User: The target is a DNA-binding MarR family transcriptional regulator from Sphingomonadales: MSDASLSGWMRALVGYVRSGEPDLTNRQMALLMIVYLTPGPHTVRGLARVLGVSKPVVTRALNTLGALGYLRRERDQDDRRNVFVVRTSSGADFLEGFKRNIRGSERGGDRDPDRRPALGQLAHAHR

The starting antibody Fv, with heavy (HC) and light (LC) chains each numbered sequentially, is: VH: EVQLVQSGAEVKKPGESLKISCKGSGYSSIYSLDGWVRQMPGKGLEWMGIIWLDDSVKRYSPSFQGQVTISADKSISTAYLQWSSLKASDTAMYYCARWGILGDPGTFWGQGTLVTVSS VL: DIQMTQSPSSLSASVGDRVTITCRASQSIFNLINWYQQKPGKAPKLLIYATSSLASGVPSRFSGSGSGTDFTLTISSLQPEDFATYYCQQDFTVPYTFGQGTKVEVK

Folding the sequences together gives this model.
């Protein structure tokens, strides 16, 4: 594992923290990324299996992400035991902002001329 | 390695029932999303629906809801597509496909099952 | 339901040409668009997922770009084996609709 990869991750995280966006736990971020970056449909049961955690753990993360508007839940009308996890435009916008933060960290130097936070759009990274 | 092998071609008459199969090998329950795609002669691809093989949770395209049944038997790694009463307009190629969740991001396709419905 | 509109429906090209196919979604789909190649009598083959990520074994002459609602598949230098039909597909919201396809034919 190269130290360059770990430094890139550090810069992305620092940029995220500096963005002023809600501070998600690692579990919440992983769950959000799985839902947005892999094909669905996504279920609470499926996400628990993928993350290696219990369904109540997933449900608690979904409560937080749902309150932020980044995901929503829909009950399966054909099998009431199942709950689908559905993407939102707000969650997509959040991840677009995070994606830009990652790109900034990869370019090896984020010279941010704007000290005002870029609300949900741009992030900064330094190398 | 994931492989999807579909049941053979079918020639049927209107009103008959049919169940076609898609047997997978080399995948785990975490990759057990098996989907169905229709391609009518000379036409494009149409998404029909998807099933979790592990617990049979499924979703249909609105166009196919009530027209077909998607089911699975996880003990033999097999998904099914079935009609209770075929119509001539059901004549098409039917593909099964697996959509990855984690690990390999690829989509794996069966070889297709040609269904011909004619008098 | 999200409509996926491909343009053009068909095109004629020569080996070596730069080919561009576009796909427009009826609403934002983030970056969740896939591109497939299909040759006659064969199952579709995944080329690109998540807008710009090449599937395993796909030549680097294939590239994807776009965001939100407007997406592009580009073949930088068309090869004889690239004459086929290409489909986009969104996997943002069920049903995971396909575009109508673009047939790339020899000129």
């Amino acid at each position: 594992m190269s130290d360059a990869s770990l430094s890139g991750w550090m810069r992305a995280l620092v940029g995220y923290v500096r963005s002023g966006e809600p501070d998600l736990t690692n579990r919440q971020m992983a769950l959000l990324m799985i839902v947005y970056l892999t094909p669905g449909p996504h279920t609470v049961r499926g996400l628990a299996r993928v993350l290696g955690v219990s369904k109540p753990v997933v449900t608690r993360a979904l409560n937080t992400l749902g309150a932020l508007g980044y995901l929503r839940r829909e009950r399966d009308q054909d099998d009431r035991r199942n709950v689908f996890v559905v993407r939102t435009s707000s969650g997509a916008d959040f991840l677009e902002g995070f994606k830009r933060n990652i790109r900034g960290s990869e370019r090896g130097g984020d010279r941010d001329p704007d000290r005002r936070p870029a609300l949900g759009q741009l992030a900064h990274a330094h190398r | 390695e994931v492989q999807l092998v579909q049941s053979g071609a079918e020639v049927k008459k209107p009103g008959e029932s049919l169940k076609i199969s898609c047997k997978g090998s080399g995948y785990s329950s975490i990759y057990s999303l098996d989907g169905w795609v229709r391609q009518m002669p000379g036409k494009g691809l149409e998404w029909m629906g998807i099933i979790w093989l592990d617990d049979s949770v499924k979703r249909y395209s609105p166009s196919f809801q009530g027209q077909v049944t998607i089911s699975a038997d996880k003990s033999i790694s097999t998904a099914y597509l079935q009609w209770s009463s075929l119509k001539a307009s059901d004549t098409a190629m039917y593909y099964c496909a697996r959509w990855g969740i984690l690990g390999d991001p690829g989509t794996f396709w069966g070889q297709g099952t040609l269904v011909t419905v004619s008098s | 339901d999200i409509q996926m509109t491909q343009s053009p429906s068909s095109l004629s090209a020569s080996v070596g040409d730069r080919v561009t196919i576009t796909c427009r979604a009826s609403q934002s789909i983030f970056n969740l668009i896939n591109w497939y190649q299909q040759k006659p009598g064969k199952a579709p083959k995944l080329l690109i997922y998540a807008t710009s990520s090449l599937a395993s074994g796909v030549p680097s002459r294939f590239s994807g770009s776009g965001s939100g609602t407007d997406f592009t598949l580009t073949i930088s230098s068309l090869q004889p084996e690239d004459f086929a039909t290409y489909y986009c597909q969104q996997d943002f919201t069920v049903p995971y609709t396909f575009g109508q396809g673009t047939k790339v034919e020899v000129k």

Advisor: All structures and binding effects here are computed rather than measured, and may be mistaken.

User: Is binding to the target diminished in the LC Phe92→Leu variant?

Advisor: Yes, it is predicted to be diminished. In CDR-L3, Phe92 rests against target Tyr36 and Arg87, and its backbone hydrogen-bonds to Arg87. With leucine, no reliable pose emerges. The backbone bond needs no particular side chain, so the missing ring may be what matters.

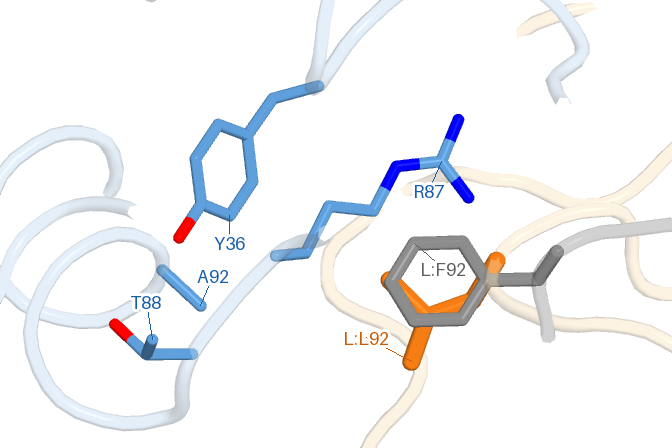
LC Phe92→Leu near target Tyr36 and Arg87, with the old side chain gray, the new one orange and target residues blue. Dashes in these pictures mark polar contacts in a single prediction; the text follows the consensus of the predictions, so the two can differ.

User: Is the HC Leu33→Thr + HC Asp104→Tyr variant a weaker or stronger partner?

Advisor: Weaker, the prediction suggests. Leu33 in CDR-H1 only grazes the target's Pro39–Gly40–Pro41 loop, and Asp104 in CDR-H3 makes no lasting contact. The variant's placement is uncertain, and these sparse contacts don't explain the loss.

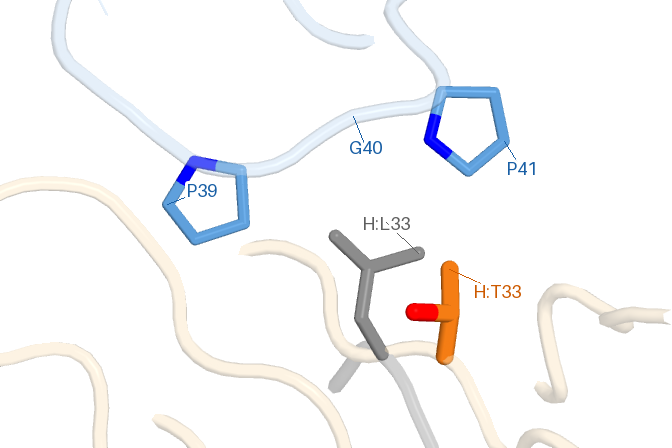
HC Leu33→Thr beside target Pro39, Gly40 and Pro41.

User: Is HC Trp52→Ser + HC Asp104→Tyr + LC Leu32→Tyr likely to harm binding?

Advisor: No, it is predicted to help, and this becomes the running best. In CDR-L1, Tyr32 keeps leucine's packing on target Tyr36 and Arg87 and adds a hydrogen bond to the Tyr36 backbone. HC Trp52 only brushes target Pro41, and neither Ser52 nor Tyr104 makes steady contact. Among other changes, HC Gln65 gains a hydrogen bond to target Asp78, while HC Leu102 leaves target Val50. Tyr32 is a plausible contributor, but the mutations share the credit.

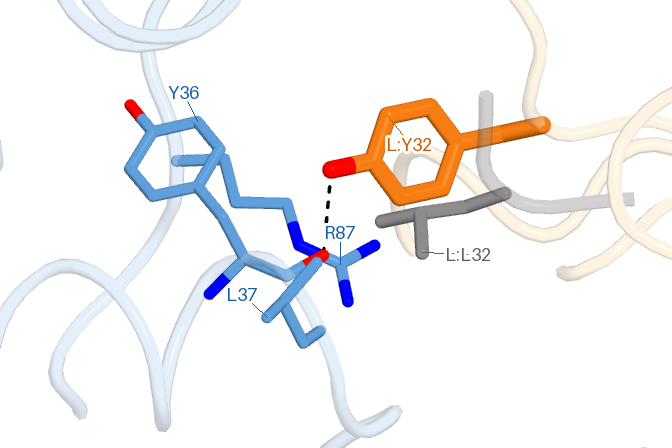
LC Leu32→Tyr with target Tyr36, Leu37 and Arg87.

User: Does HC Asp55→Ile + LC Phe92→Pro diminish binding?

Advisor: Yes, greatly, according to the prediction, which finds no dependable pose. Asp55 in CDR-H2 forms a salt bridge with target Arg49, which isoleucine cannot do. Phe92 now packs on target Arg87 and Ala92, and proline removes its ring while constraining a backbone that bonds to Arg87. Either mutation could be responsible.

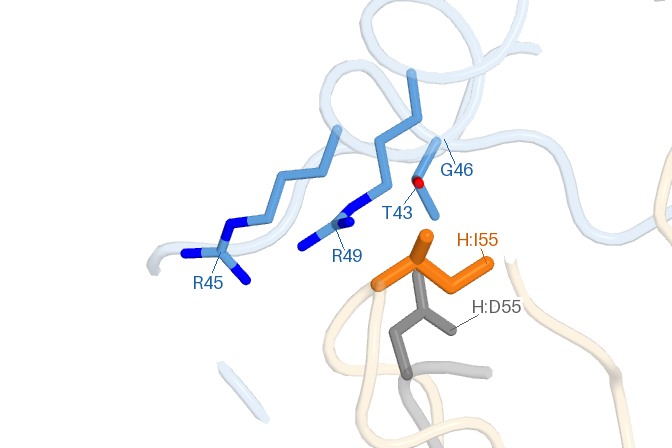
HC Asp55→Ile near target Arg45 and Arg49.

User: Does HC Tyr31→Phe + LC Phe30→Val + LC Phe92→Asp make a weaker or stronger partner?

Advisor: A weaker one is expected. In the running best, HC Tyr31 leans on target Val50, LC Phe30 covers target Ser89, Ala92 and Asp93, and LC Phe92 lies alongside. The variant cannot be placed with confidence. Losing both LC rings may cost too much packing, though the HC mutation cannot be excluded.

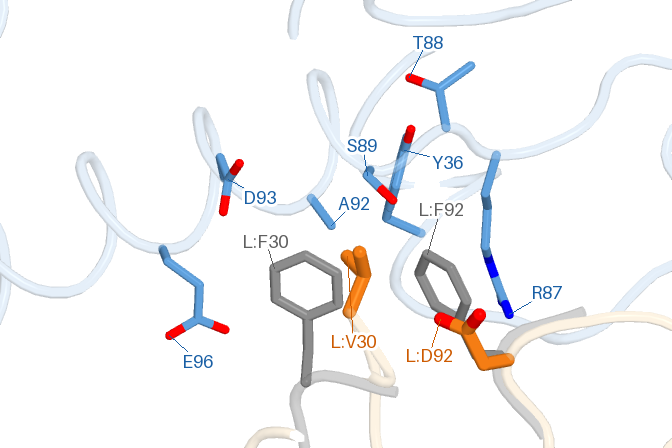
LC Phe30→Val + LC Phe92→Asp, laid onto the earlier design's pose, near target Arg87, Ser89, Ala92 and Asp93.

User: Is HC Tyr31→Met likely to be harmful?

Advisor: No, it is predicted to be about neutral, and the running best keeps tyrosine. Methionine also packs on target Val50, although the pose shifts and LC Tyr96 loses its packing on target Pro39. A flexible hydrophobic side chain seems to serve about as well as a ring here.

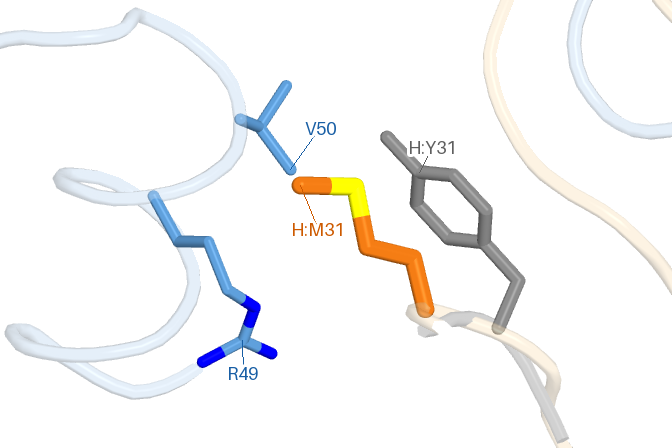
HC Tyr31→Met beside target Arg49 and Val50.

User: Is binding diminished in the LC Phe30→Ile + LC Tyr96→Trp variant?

Advisor: Yes, computed binding falls. Ile30 still touches target Ser89 and Ala92 but not Asp93. In CDR-L3, Trp96 packs on target Pro39 and Gly40 but lacks tyrosine's hydrogen bond to the Gly40 backbone. New contacts, HC Leu102 with target Ile34 and LC Asn31 with target Glu96, apparently don't compensate.

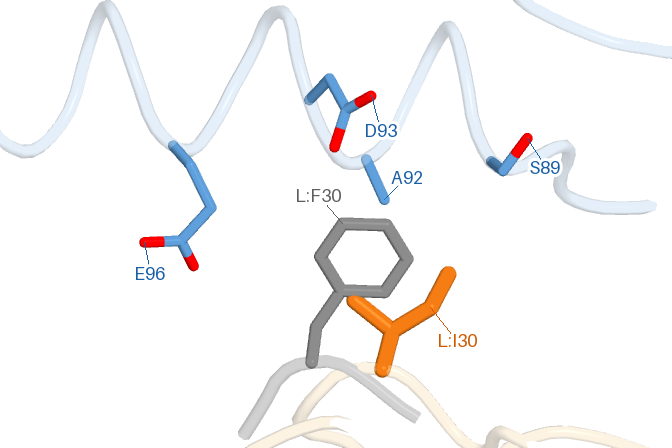
LC Phe30→Ile against target Ser89, Ala92, Asp93 and Glu96.

User: Is LC Phe30→Leu + LC Asp91→Glu a weaker or stronger partner?

Advisor: Weaker, as modelled. Leu30 retains only target Ala92 from phenylalanine's patch. Glu91 preserves the backbone hydrogen bond to target Arg87, while HC Gln65 loses its bond to target Asp78. Reduced coverage of the target helix is a plausible cause, though it isn't isolated.

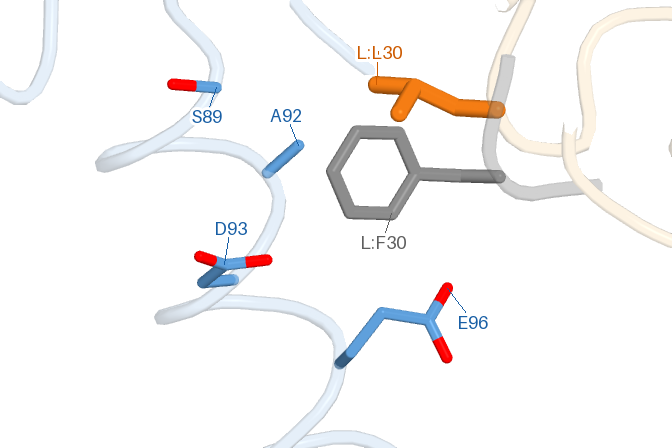
LC Phe30→Leu against target Ser89, Ala92, Asp93 and Glu96.

User: Is LC Tyr96→Asn likely to hurt binding?

Advisor: Yes, it is predicted to hurt, and no clear pose results. Tyrosine both packs on target Pro39 and bonds to the Gly40 backbone. Asparagine can form hydrogen bonds too, but is probably too short to reach this loop.

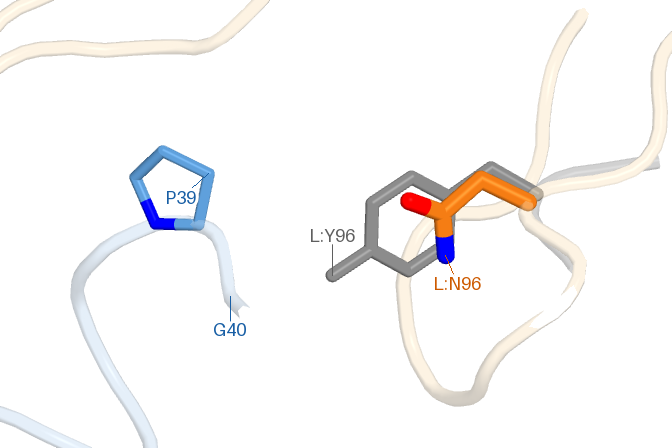
LC Tyr96→Asn beside target Pro39 and Gly40.

User: Is binding diminished with HC Ile101→Glu + HC Leu102→Pro?

Advisor: No, predicted binding is greatly enhanced, making this the running best. In CDR-H3, Pro102 sits against target Thr38, which leucine hardly reaches. Position 101 has no steady contact before or after. CDR-H1 also engages further: Ile30 meets target Val50, and Tyr31 meets target Ile34 and Thr38. Proline may stiffen CDR-H3 in a useful shape, and glutamate may suit an exposed position, but their effects cannot be separated.

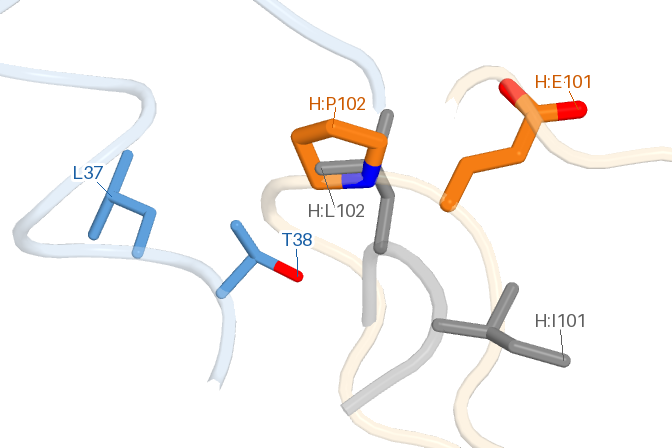
HC Ile101→Glu + HC Leu102→Pro near target Leu37 and Thr38.

User: Does HC Leu33→Thr by itself make a weaker or stronger partner?

Advisor: Stronger, by the prediction, and it joins the running best. Leu33 now packs on target Pro39 and Gly40. Threonine keeps that packing and adds a hydrogen bond to the Gly40 backbone, while LC Tyr96 gains one to the Pro39 backbone. These seem to outweigh HC Tyr31 leaving target His42 and HC Val57 leaving target Phe84. The same mutation fares worse alongside HC Asp104→Tyr in the starting design, so its benefit may depend on the surrounding residues bringing the loop within reach.

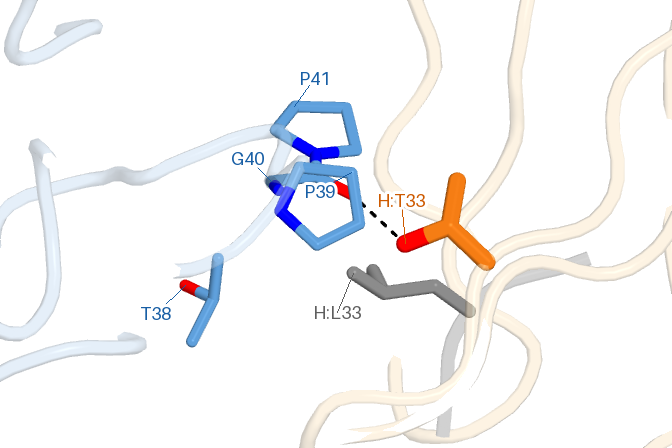
HC Leu33→Thr with target Thr38, Pro39, Gly40 and Pro41.

User: Is LC Tyr32→His likely to be harmful?

Advisor: Yes, harm is expected. Histidine loses the hydrogen bond to the target Tyr36 backbone and only skims target Tyr36 and Arg87, probably because it is shorter. HC Thr33 also loses its bond to target Gly40. Added packing on target Pro39 and Tyr36 from other residues apparently falls short.

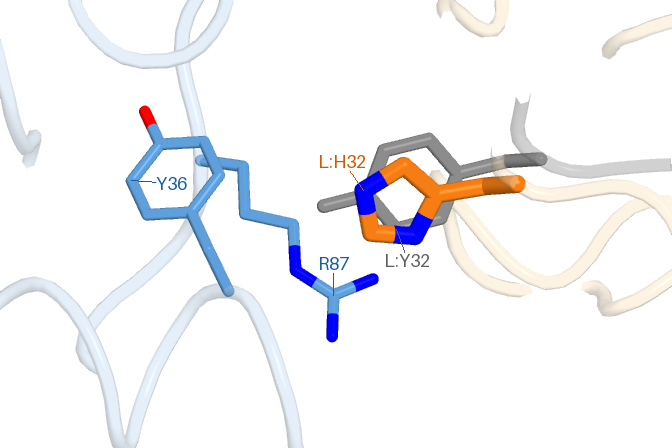
LC Tyr32→His beside target Tyr36 and Arg87.

User: Does HC Asp55→Ser + LC Phe30→Ile diminish binding?

Advisor: Yes, in the model it does. Uncharged Ser55 gives up the salt bridge and scarcely meets target Arg49. Ile30 holds target Ala92 but loses Ser89 and Asp93. LC Asn31 gains a hydrogen bond to target Glu96, yet the variant still trails, and either mutation could explain it.

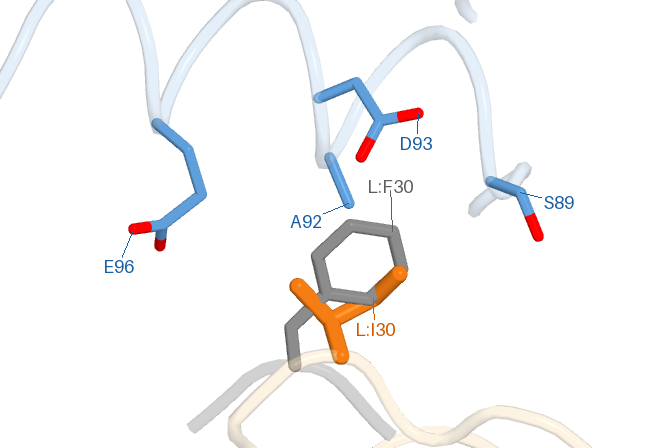
LC Phe30→Ile near target Ser89, Ala92, Asp93 and Glu96.

User: Is the LC Tyr32→Leu variant a weaker or stronger partner?

Advisor: It is predicted to be much weaker. Restoring leucine removes the bond to the target Tyr36 backbone and leaves only glancing contact with target Tyr36 and Arg87. The pose shifts: LC Phe30 trades target Ser89 and Asp93 for Leu37 and Leu95, and HC Thr33 stops packing on target Pro39. Together with the histidine result, this suggests that tyrosine's reach and hydroxyl help position the antibody.

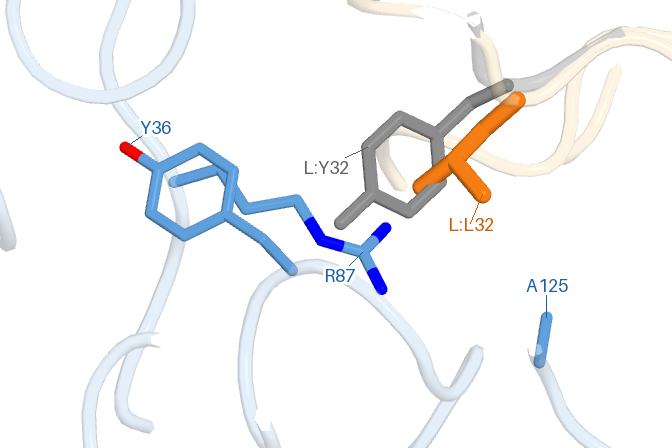
LC Tyr32→Leu, with the old binder laid onto the new pose, near target Tyr36 and Arg87.

User: Which design is best overall?

Advisor: The best carries HC Leu33→Thr + HC Trp52→Ser + HC Ile101→Glu + HC Leu102→Pro + HC Asp104→Tyr + LC Leu32→Tyr. It is predicted to bind far better than the start, with a confidently modelled interface.

Its sequence is: VH: EVQLVQSGAEVKKPGESLKISCKGSGYSSIYSTDGWVRQMPGKGLEWMGIISLDDSVKRYSPSFQGQVTISADKSISTAYLQWSSLKASDTAMYYCARWGEPGYPGTFWGQGTLVTVSS VL: DIQMTQSPSSLSASVGDRVTITCRASQSIFNYINWYQQKPGKAPKLLIYATSSLASGVPSRFSGSGSGTDFTLTISSLQPEDFATYYCQQDFTVPYTFGQGTKVEVK

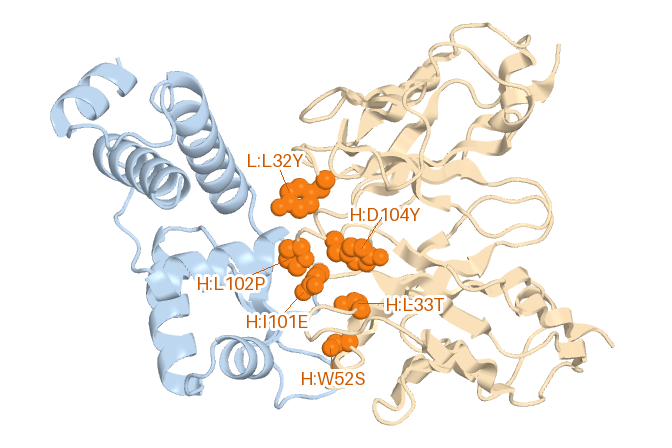
The whole final complex, with the target pale blue, the binder pale orange and side chains that differ from the start as orange spheres.

User: What does this target want from a binder?

Advisor: The predictions favor hydrogen bonds to its backbone, supported by close packing: LC Tyr32 to target Tyr36, HC Thr33 to target Gly40, and LC Tyr96 to target Pro39. Single mutations support each of these side chains.

They also favor phenylalanine at LC 92, against target Arg87 and Ala92, with the backbone of LC 91 and 92 bonding to Arg87. Evidence from combined mutations points to phenylalanine at LC 30 along the Ser89–Asp93 helix, an acid at HC 55 joining HC Asp54 at target Arg49, and proline at HC 102 against target Leu37 and Thr38. HC 31 appears to accept either tyrosine or methionine at target Val50.

The predictions disfavor shortening the LC tyrosines, replacing the LC phenylalanines with smaller side chains, or removing the charge at HC 55, even when new contacts appear elsewhere.